# Designing a minibinder against ribosomal protein eS24

The target is small ribosomal subunit protein eS24 from Candidatus Thermoplasmatota, or possibly one domain of it: MGLSMELVDRRENKLLRRLELRLKVFHPGMPTPSRKDVKALVAANLGVPEDRVIVAYVKTPFGTDYSKAYVKVYESVEDAKKIEPDYVLRRNGLIGGE

The starting binder is an 82-residue miniprotein: MSIEEKRKYARLLGPTLLEQLKKDRKMYREEEEEEGEEEEEEEEEEERYFKVYNEIMEEIDKMDPEEFKEMFEEEIEEIEQL

Folding the sequences together gives this model.
Amino acid sequence: MGLSMELVDRRENKLLRRLELRLKVFHPGMPTPSRKDVKALVAANLGVPEDRVIVAYVKTPFGTDYSKAYVKVYESVEDAKKIEPDYVLRRNGLIGGE
Amino acid sequence: MSIEEKRKYARLLGPTLLEQLKKDRKMYREEEEEEGEEEEEEEEEEERYFKVYNEIMEEIDKMDPEEFKEMFEEEIEEIEQL
């Protein structure tokens, strides 16, 4: 288990039926974690199904061993599918290919 | 709360919802510029966000006034302080 996270900011958005999270993800000695890695980490930390978690972006500032991530946790998978663009859903594995 | 009062407050939440959807739009555009990938045209993107806005406002319109008050208590208090 090489990844850990620190919750920087948490905001409840009742209009969009989601939590909006800003995170630091620490990965010393490792490359930037994938969206899938961050999605699993957040789901495990919050005790929610991965399908409710949308990773919006993961950015590693130059010269650091941590990444900044913006993550949305919807009240339901159906809410995520209504609100998020298809290409975002596809990157997060909620819809897509084969 | 009366149904008329609920409808009044729900309409005042509309601009807030639009602003939040605009922020989502801007965030994703900034990320796409960095990666150089273009997945949606502006017209299709705008239509999708407008559809989302309408669906959410319709759901709010259907809420029972007591359910609405309980769910958006903080937002209502902010409006009343203006």

The target's site includes a loop bearing Lys14, Leu15 and Leu16, strands presenting Arg18, Tyr57, Tyr70 and Lys72, and a largely helical stretch from Lys82 to Arg91. The binder meets it with three helices and an acidic loop. All structures and binding outcomes here are computed, and none has been measured. Each variant makes substitutions in the parent, the best design so far, and is compared with it.

## The binder's helices and acidic loop

What happens when binder Ile56, in the second helix, becomes Asp? The substitution is predicted to be severely damaging. Ile56 only grazes target Leu15, Leu16, Arg17 and Ile83, yet with Asp the binder has no reliable placement. A charge may be costly in these mostly nonpolar surroundings, or the binder's fold may need the isoleucine.

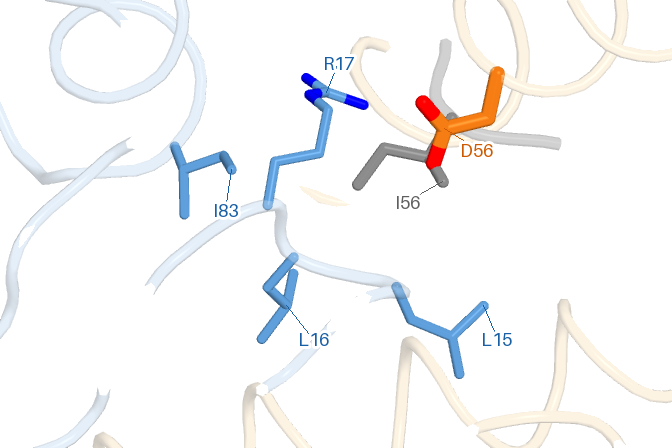
Ile56 to Asp, laid onto the parent's pose near target Leu15, Leu16, Arg17 and Ile83, with the old side chain gray, the new one orange and target residues blue. In every panel, a dashed line is a polar contact in that particular model; the text counts only contacts that most of the models share.

How does the binder fare with Asp24 to Glu, Glu39 to Leu and Glu75 to Phe? Computed binding is essentially level, and the parent stays. Glu24, in the first helix, preserves the salt bridges to target Arg18 and Lys72, so either acid seems able to reach them. Neither new hydrophobic side chain finds a steady partner.

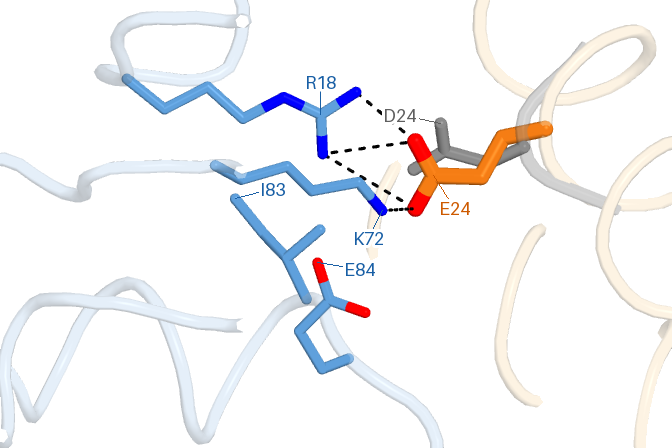
Asp24 to Glu beside target Arg18, Lys72 and Glu84.

And with Gln20 to Glu, Asp24 to Tyr and Glu31 to Tyr, all in the first helix? The modelled interaction gets much weaker, with no dependable binding arrangement. In the parent, Gln20 hydrogen-bonds to target Asn13, Asp24 pairs with Arg18 and Lys72, and Glu31 with Lys59. Tyrosine cannot form these salt bridges, a plausible cause, though no substitution is tested alone.

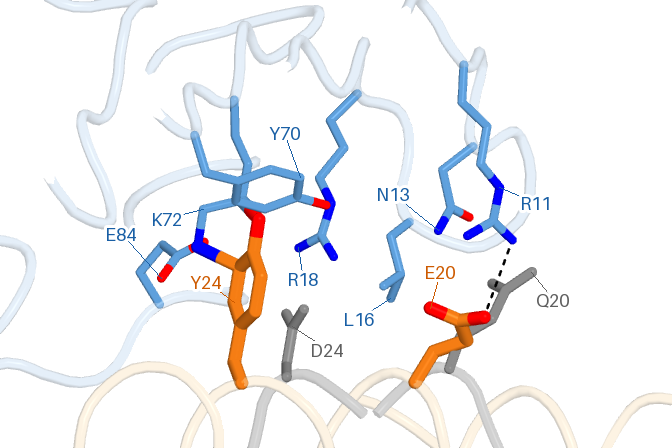
Asp24 to Tyr and Gln20 to Glu near target Asn13, Arg18 and Lys72.

What comes of Glu31 to Asp, Glu32 to Lys, Ile56 to Pro and Met71 to Tyr? Computed binding falls steeply. Asp31 abandons target Tyr57 and Lys59 for Arg35 and Arg91, and Lys32 loses the hydrogen bond to Tyr87. Tyr71 adds hydrogen bonds to target Lys14 and Glu75, but proline at binder position 56 may distort its helix and outweigh such gains.

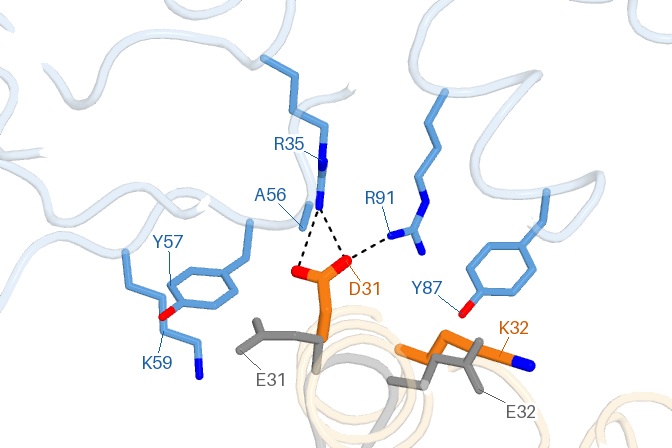
Glu31 to Asp and Glu32 to Lys among target Arg35, Lys59, Tyr87 and Arg91.

Where do Gln20 to Ile, Met27 to Phe and Glu40 to Met lead? Together they are predicted to be very damaging. Ile20 trades the hydrogen bond to target Asn13 for contact with Leu16. Phe27 retains target Tyr57 and Tyr70 but loses Ala56, perhaps because a rigid ring adapts less readily than methionine. Met40 has no lasting contact.

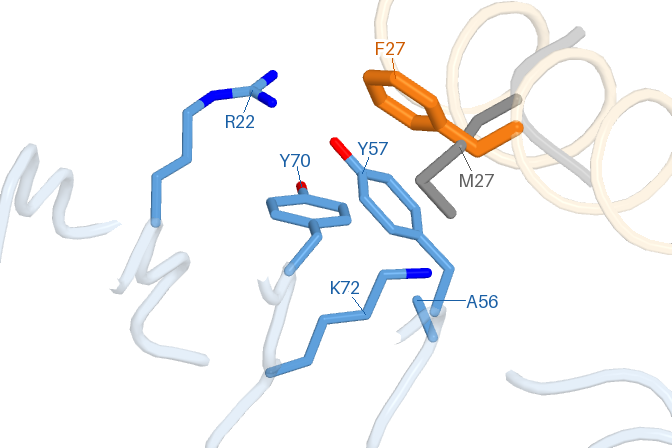
Met27 to Phe with target Ala56, Tyr57 and Tyr70.

What about Glu32 to Met, Ile60 to Ser and Glu74 to Asn? The modelled interaction gets weaker. Met32, in the loop, still rests against target Tyr87 but loses its hydrogen bond, and binder Arg48 lets go of Ile83 and Pro85. Ser60 gives up a glancing contact with target Leu15, while Asn74 gains a bond to the backbone of Glu12, apparently too little to compensate.

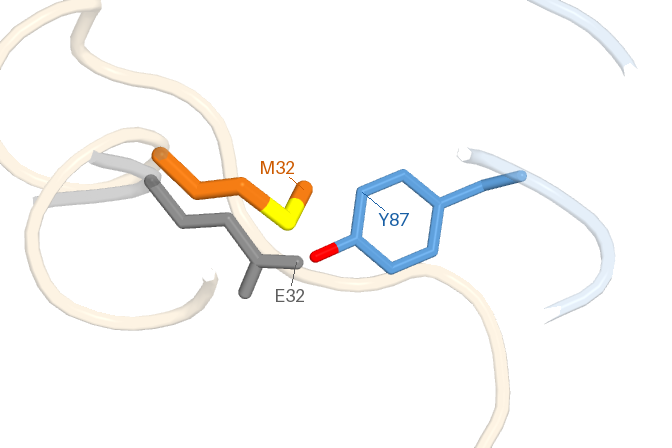
Glu32 to Met next to target Tyr87.

## Around the target's Ile83 and Pro85

What follows from Leu13 to Phe, Asp24 to Glu, Tyr28 to Leu and Arg48 to Val? Computed binding goes far down. The binder shifts, although Phe13 keeps target Leu15 and Glu24 keeps its salt bridges. Tyr28 had lain against target Ala56, Glu84, Pro85 and Val88 while hydrogen-bonding to Lys72 and Glu84; leucine reaches only Ala56 and Tyr57. Val48 touches target Ile83 but loses Pro85. Shrinking both residues probably leaves this patch poorly covered.

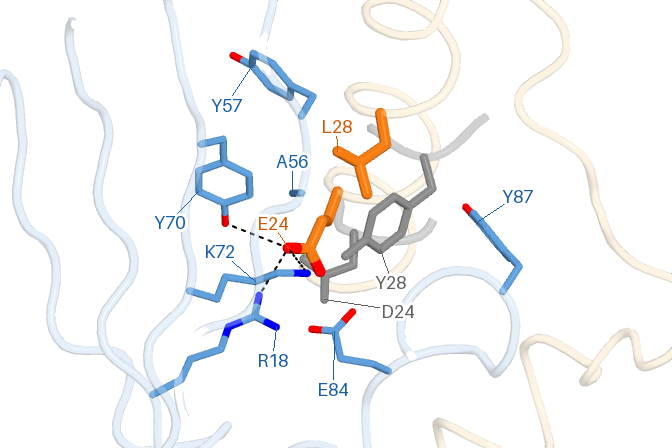
Tyr28 to Leu and Asp24 to Glu with target Arg18, Ala56, Tyr57, Lys72 and Glu84.

How do Asp24 to Tyr, Met27 to Ile, Glu31 to Val and Arg48 to Phe turn out? The set is predicted to be heavily damaging, leaving no trustworthy model of the complex. Both variants with Tyr24 thus lose their placement, which suggests a need for an acid facing target Arg18 and Lys72. Both also change position 31, however, and here the branched Ile and Val may strain the first helix.

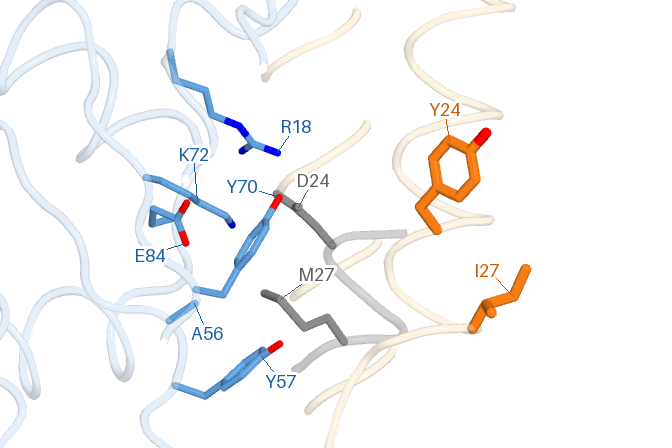
Asp24 to Tyr and Met27 to Ile, laid onto the parent's pose near target Arg18, Tyr57, Tyr70 and Lys72.

What if Arg48 to Phe comes with Thr16 to Asp, Glu31 to Met and Glu39 to Gly? These are predicted to be tolerated, without displacing the parent. Phe48 exchanges a hydrogen bond to the backbone of target Ile83 for packing across Ile83, Glu84 and Pro85. Asp16 loosens from target Leu15, and Gly39 leaves Tyr87. Met31 keeps target Tyr57 without the Lys59 salt bridge, so that bridge appears dispensable here.

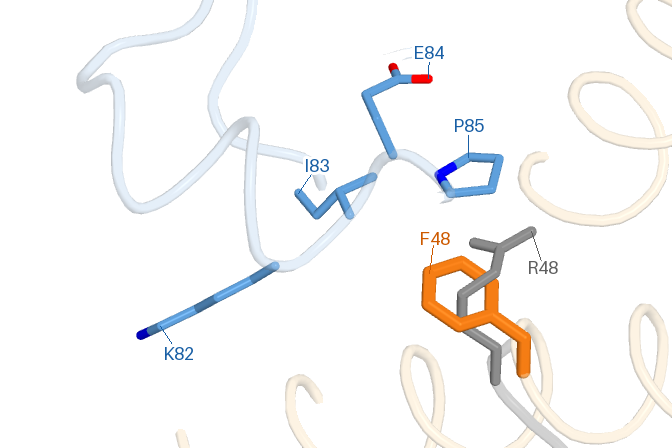
Arg48 to Phe against target Ile83, Glu84 and Pro85.

And Arg48 to Phe by itself? Computed binding hardly moves, so Arg48 stays. The ring covers the same target residues, while binder Tyr28 loses Pro85. The new packing seems to repay roughly what is lost.

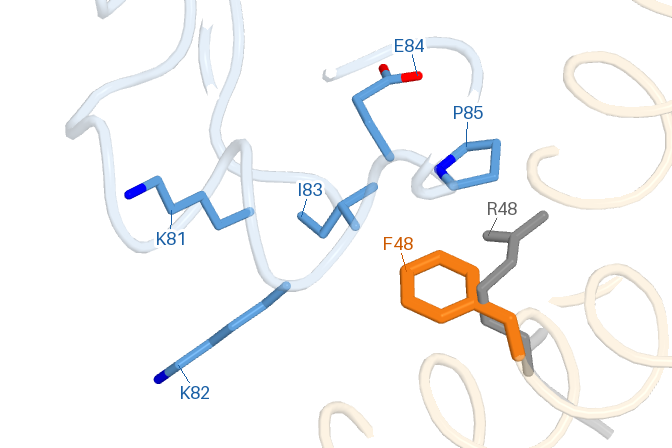
Arg48 to Phe alone, with target Lys82 through Pro85.

## The loop facing the target's Tyr87

What do Glu32 to Tyr, Glu39 to Met, Tyr53 to Phe and Glu55 to Ser accomplish? The modelled interaction gets stronger, and this variant becomes the parent. Where glutamate engaged only target Tyr87, Tyr32 lies against Tyr87 and Val88 and hydrogen-bonds to Arg35 and the backbone of Ala56. Met39 keeps target Tyr87, Ser55 gains a hydrogen bond to Lys82, and Phe53 makes no steady contact. A ring with a polar tip plausibly suits this mixed surface, but the credit belongs to the group.

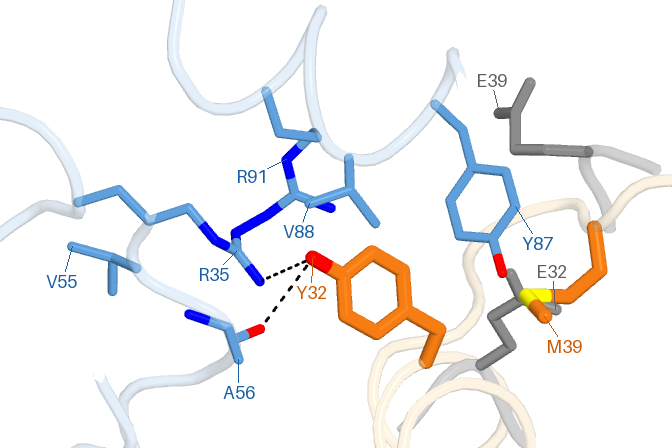
Glu32 to Tyr and Glu39 to Met with target Arg35, Ala56, Tyr87 and Val88.

How does this parent respond to Met27 to Phe, Tyr28 to Leu, Tyr32 to Asn and Glu34 to Pro? Computed binding goes down. Phe27 keeps methionine's partners this time, and Pro34 meets target Tyr87, but Leu28 retains only Pro85. Asn32 makes hydrogen bonds yet loses the packing against target Tyr87 and Val88. The two tyrosines probably supply coverage that smaller residues cannot.

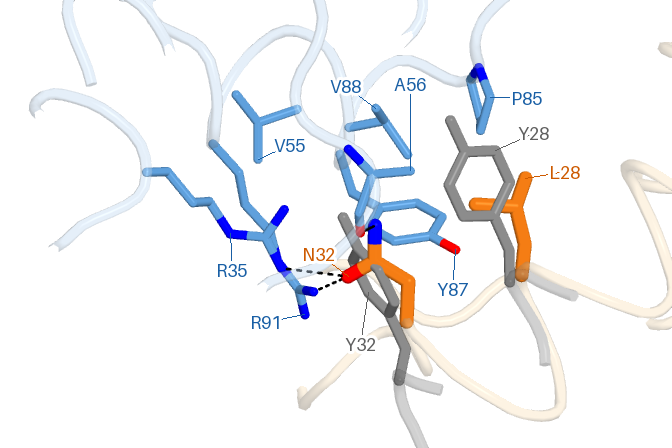
Tyr28 to Leu and Tyr32 to Asn near target Arg35, Pro85, Tyr87 and Val88.

What does Glu34 to Gln do alone? It is predicted to be neutral and is not kept. Glutamine hydrogen-bonds to target Lys59, which glutamate only brushed, but a bond from a flexible loop may be worth little.

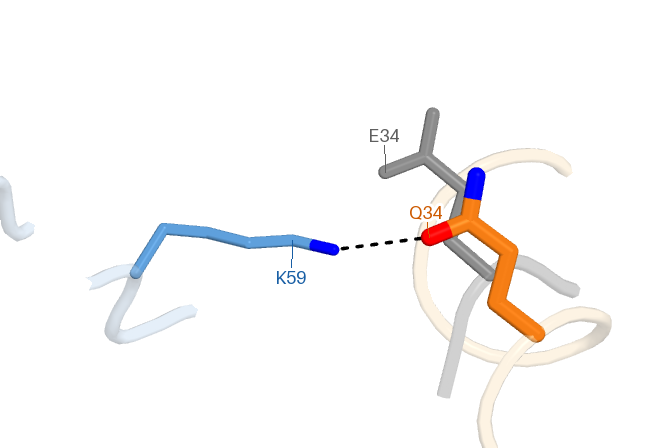
Glu34 to Gln beside target Lys59.

## The target's charged residues and leucine loop

What is the effect of Met71 to Arg in the third helix? It is predicted to be advantageous and is carried forward. Methionine bonded to target Lys14 only through its own backbone. Arginine keeps that bond, adds one to the backbone of Lys14 and forms a salt bridge with target Glu75. These additions seem to outweigh the like charge of target Arg17 nearby.

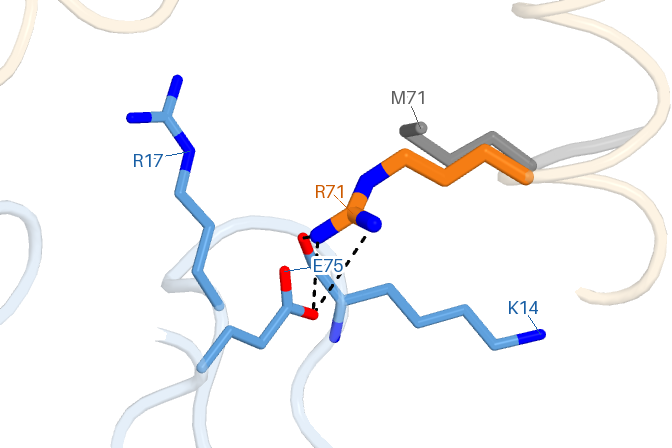
Met71 to Arg with target Lys14, Arg17 and Glu75.

What happens with Glu38 to Asp, Glu42 to Pro and Glu59 to Asp? Computed binding goes up, and all three enter the parent. Glu38 only skimmed target Tyr87; Asp38 sits against it and pairs with Arg90 and Arg91, although binder Glu37 loses Arg91. Asp59 gives up target Lys82 but nestles against Arg17, keeping that salt bridge. Pro42 has no steady target contact and might shape the start of the second helix. Their separate contributions are unknown.

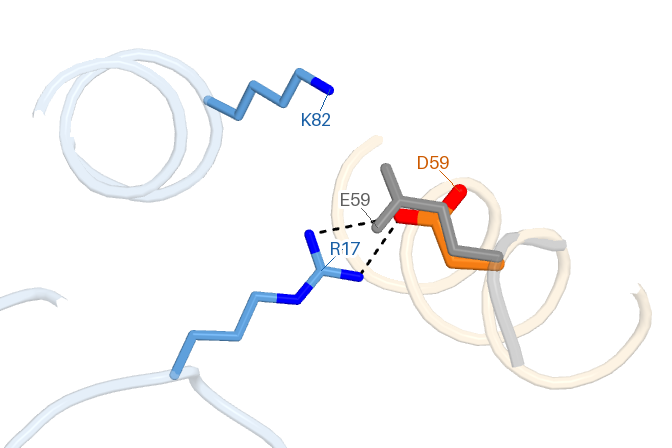
Glu59 to Asp with target Arg17 and Lys82.

How does Arg48 to Phe behave in this background? The modelled interaction is about as strong as before, and the parent is retained. Packing across target Ile83 to Pro85 again replaces the hydrogen bond. Binder Tyr28 and Glu45 gain target Tyr87 while Asp38 loses Arg90, apparently an even exchange.

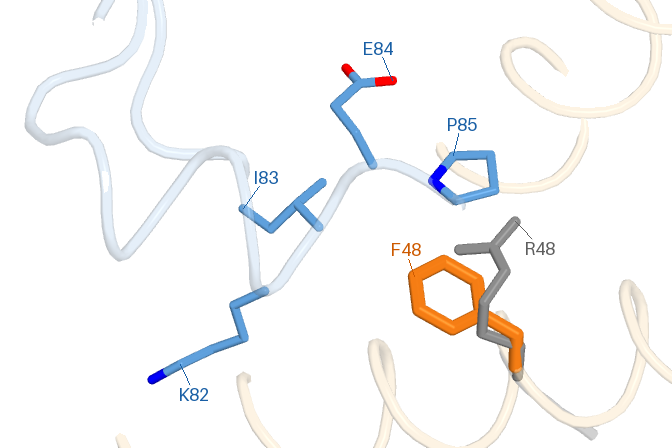
Arg48 to Phe in the newer parent, beside target Ile83, Glu84 and Pro85.

What results from Gln20 to Trp, Glu31 to Met, Gly36 to Glu and Glu75 to Trp? Computed binding drops sharply. Trp20 spreads over target Asn13, Leu15 and Leu16 without glutamine's hydrogen bond, and Trp75 covers Lys14 and Leu15. Met31 again loses target Lys59, and Glu36 finds no partner. Binder Thr16, Leu21 and Ile56 all lose contacts, suggesting that the bulky rings disturb the existing fit.

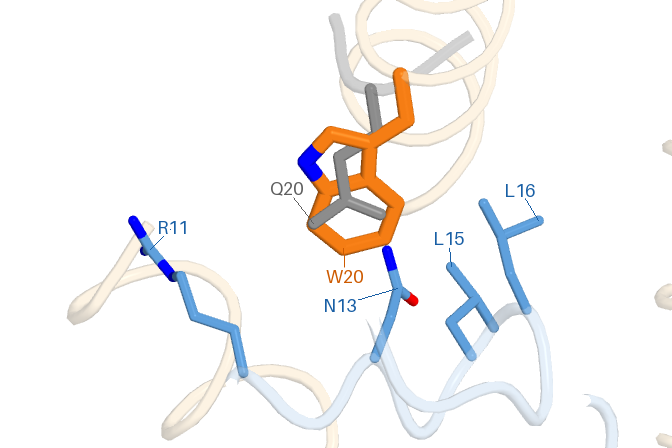
Gln20 to Trp with target Asn13, Leu15 and Leu16.

And what of Leu17 to Ala, Met27 to Leu, Glu40 to Asp and Glu75 to Asp? The modelled interaction weakens. Ala17 loses target Leu16, Leu27 loses Ala56, and binder Leu13 and Thr16 slip off Leu15. The shortened acids keep much the same contacts, so thinner hydrophobic packing is the likelier cause.

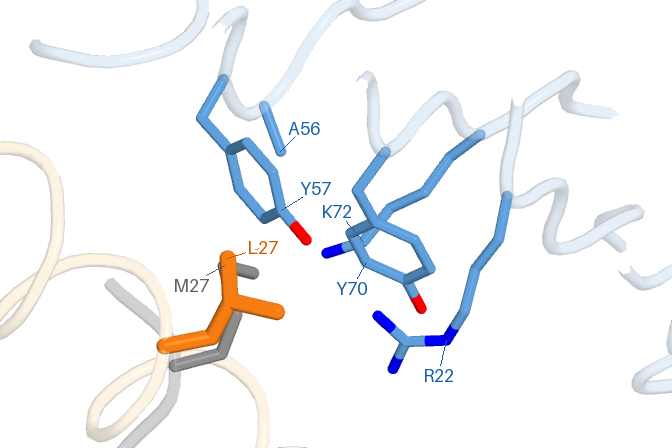
Met27 to Leu with target Ala56, Tyr57 and Tyr70.

## The whole interface

The best design overall is the variant that introduces Asp38, Pro42 and Asp59, inheriting Tyr32, Met39, Phe53, Ser55 and Arg71. Its interface is confidently modelled, and it is predicted to bind far better than the start.

Its sequence is: MSIEEKRKYARLLGPTLLEQLKKDRKMYREEYEEEGEDMEEPEEEEERYFKVFNSIMEDIDKMDPEEFKERFEEEIEEIEQL

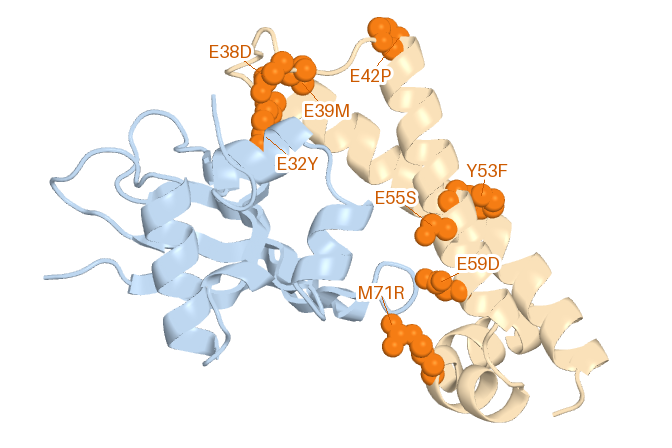
The final complex, with the target pale blue, the binder pale orange and side chains that differ from the start as orange spheres.

The predictions favor a hydrophobic core of contacts: binder Leu13, Leu17, Leu21 and Phe72 around target Leu15 and Leu16, Val52 and Ile56 against Ile83, and Met27 across Ala56, Tyr57 and Tyr70. They favor tyrosines at binder positions 28 and 32, where one side chain can both pack and hydrogen-bond. Position 48 accepts Arg or Phe.

Around this core, they favor Gln20 facing target Asn13, an acid at 24 for Arg18 and Lys72, aspartates at 38 and 59 for the target's arginines, and Arg71 for target Glu75. They disfavor Asp at 56 and, on the less certain evidence of combined substitutions, Pro at 56, Tyr at 24, smaller residues at 17, 28 and 32, and bulky hydrophobics at 20.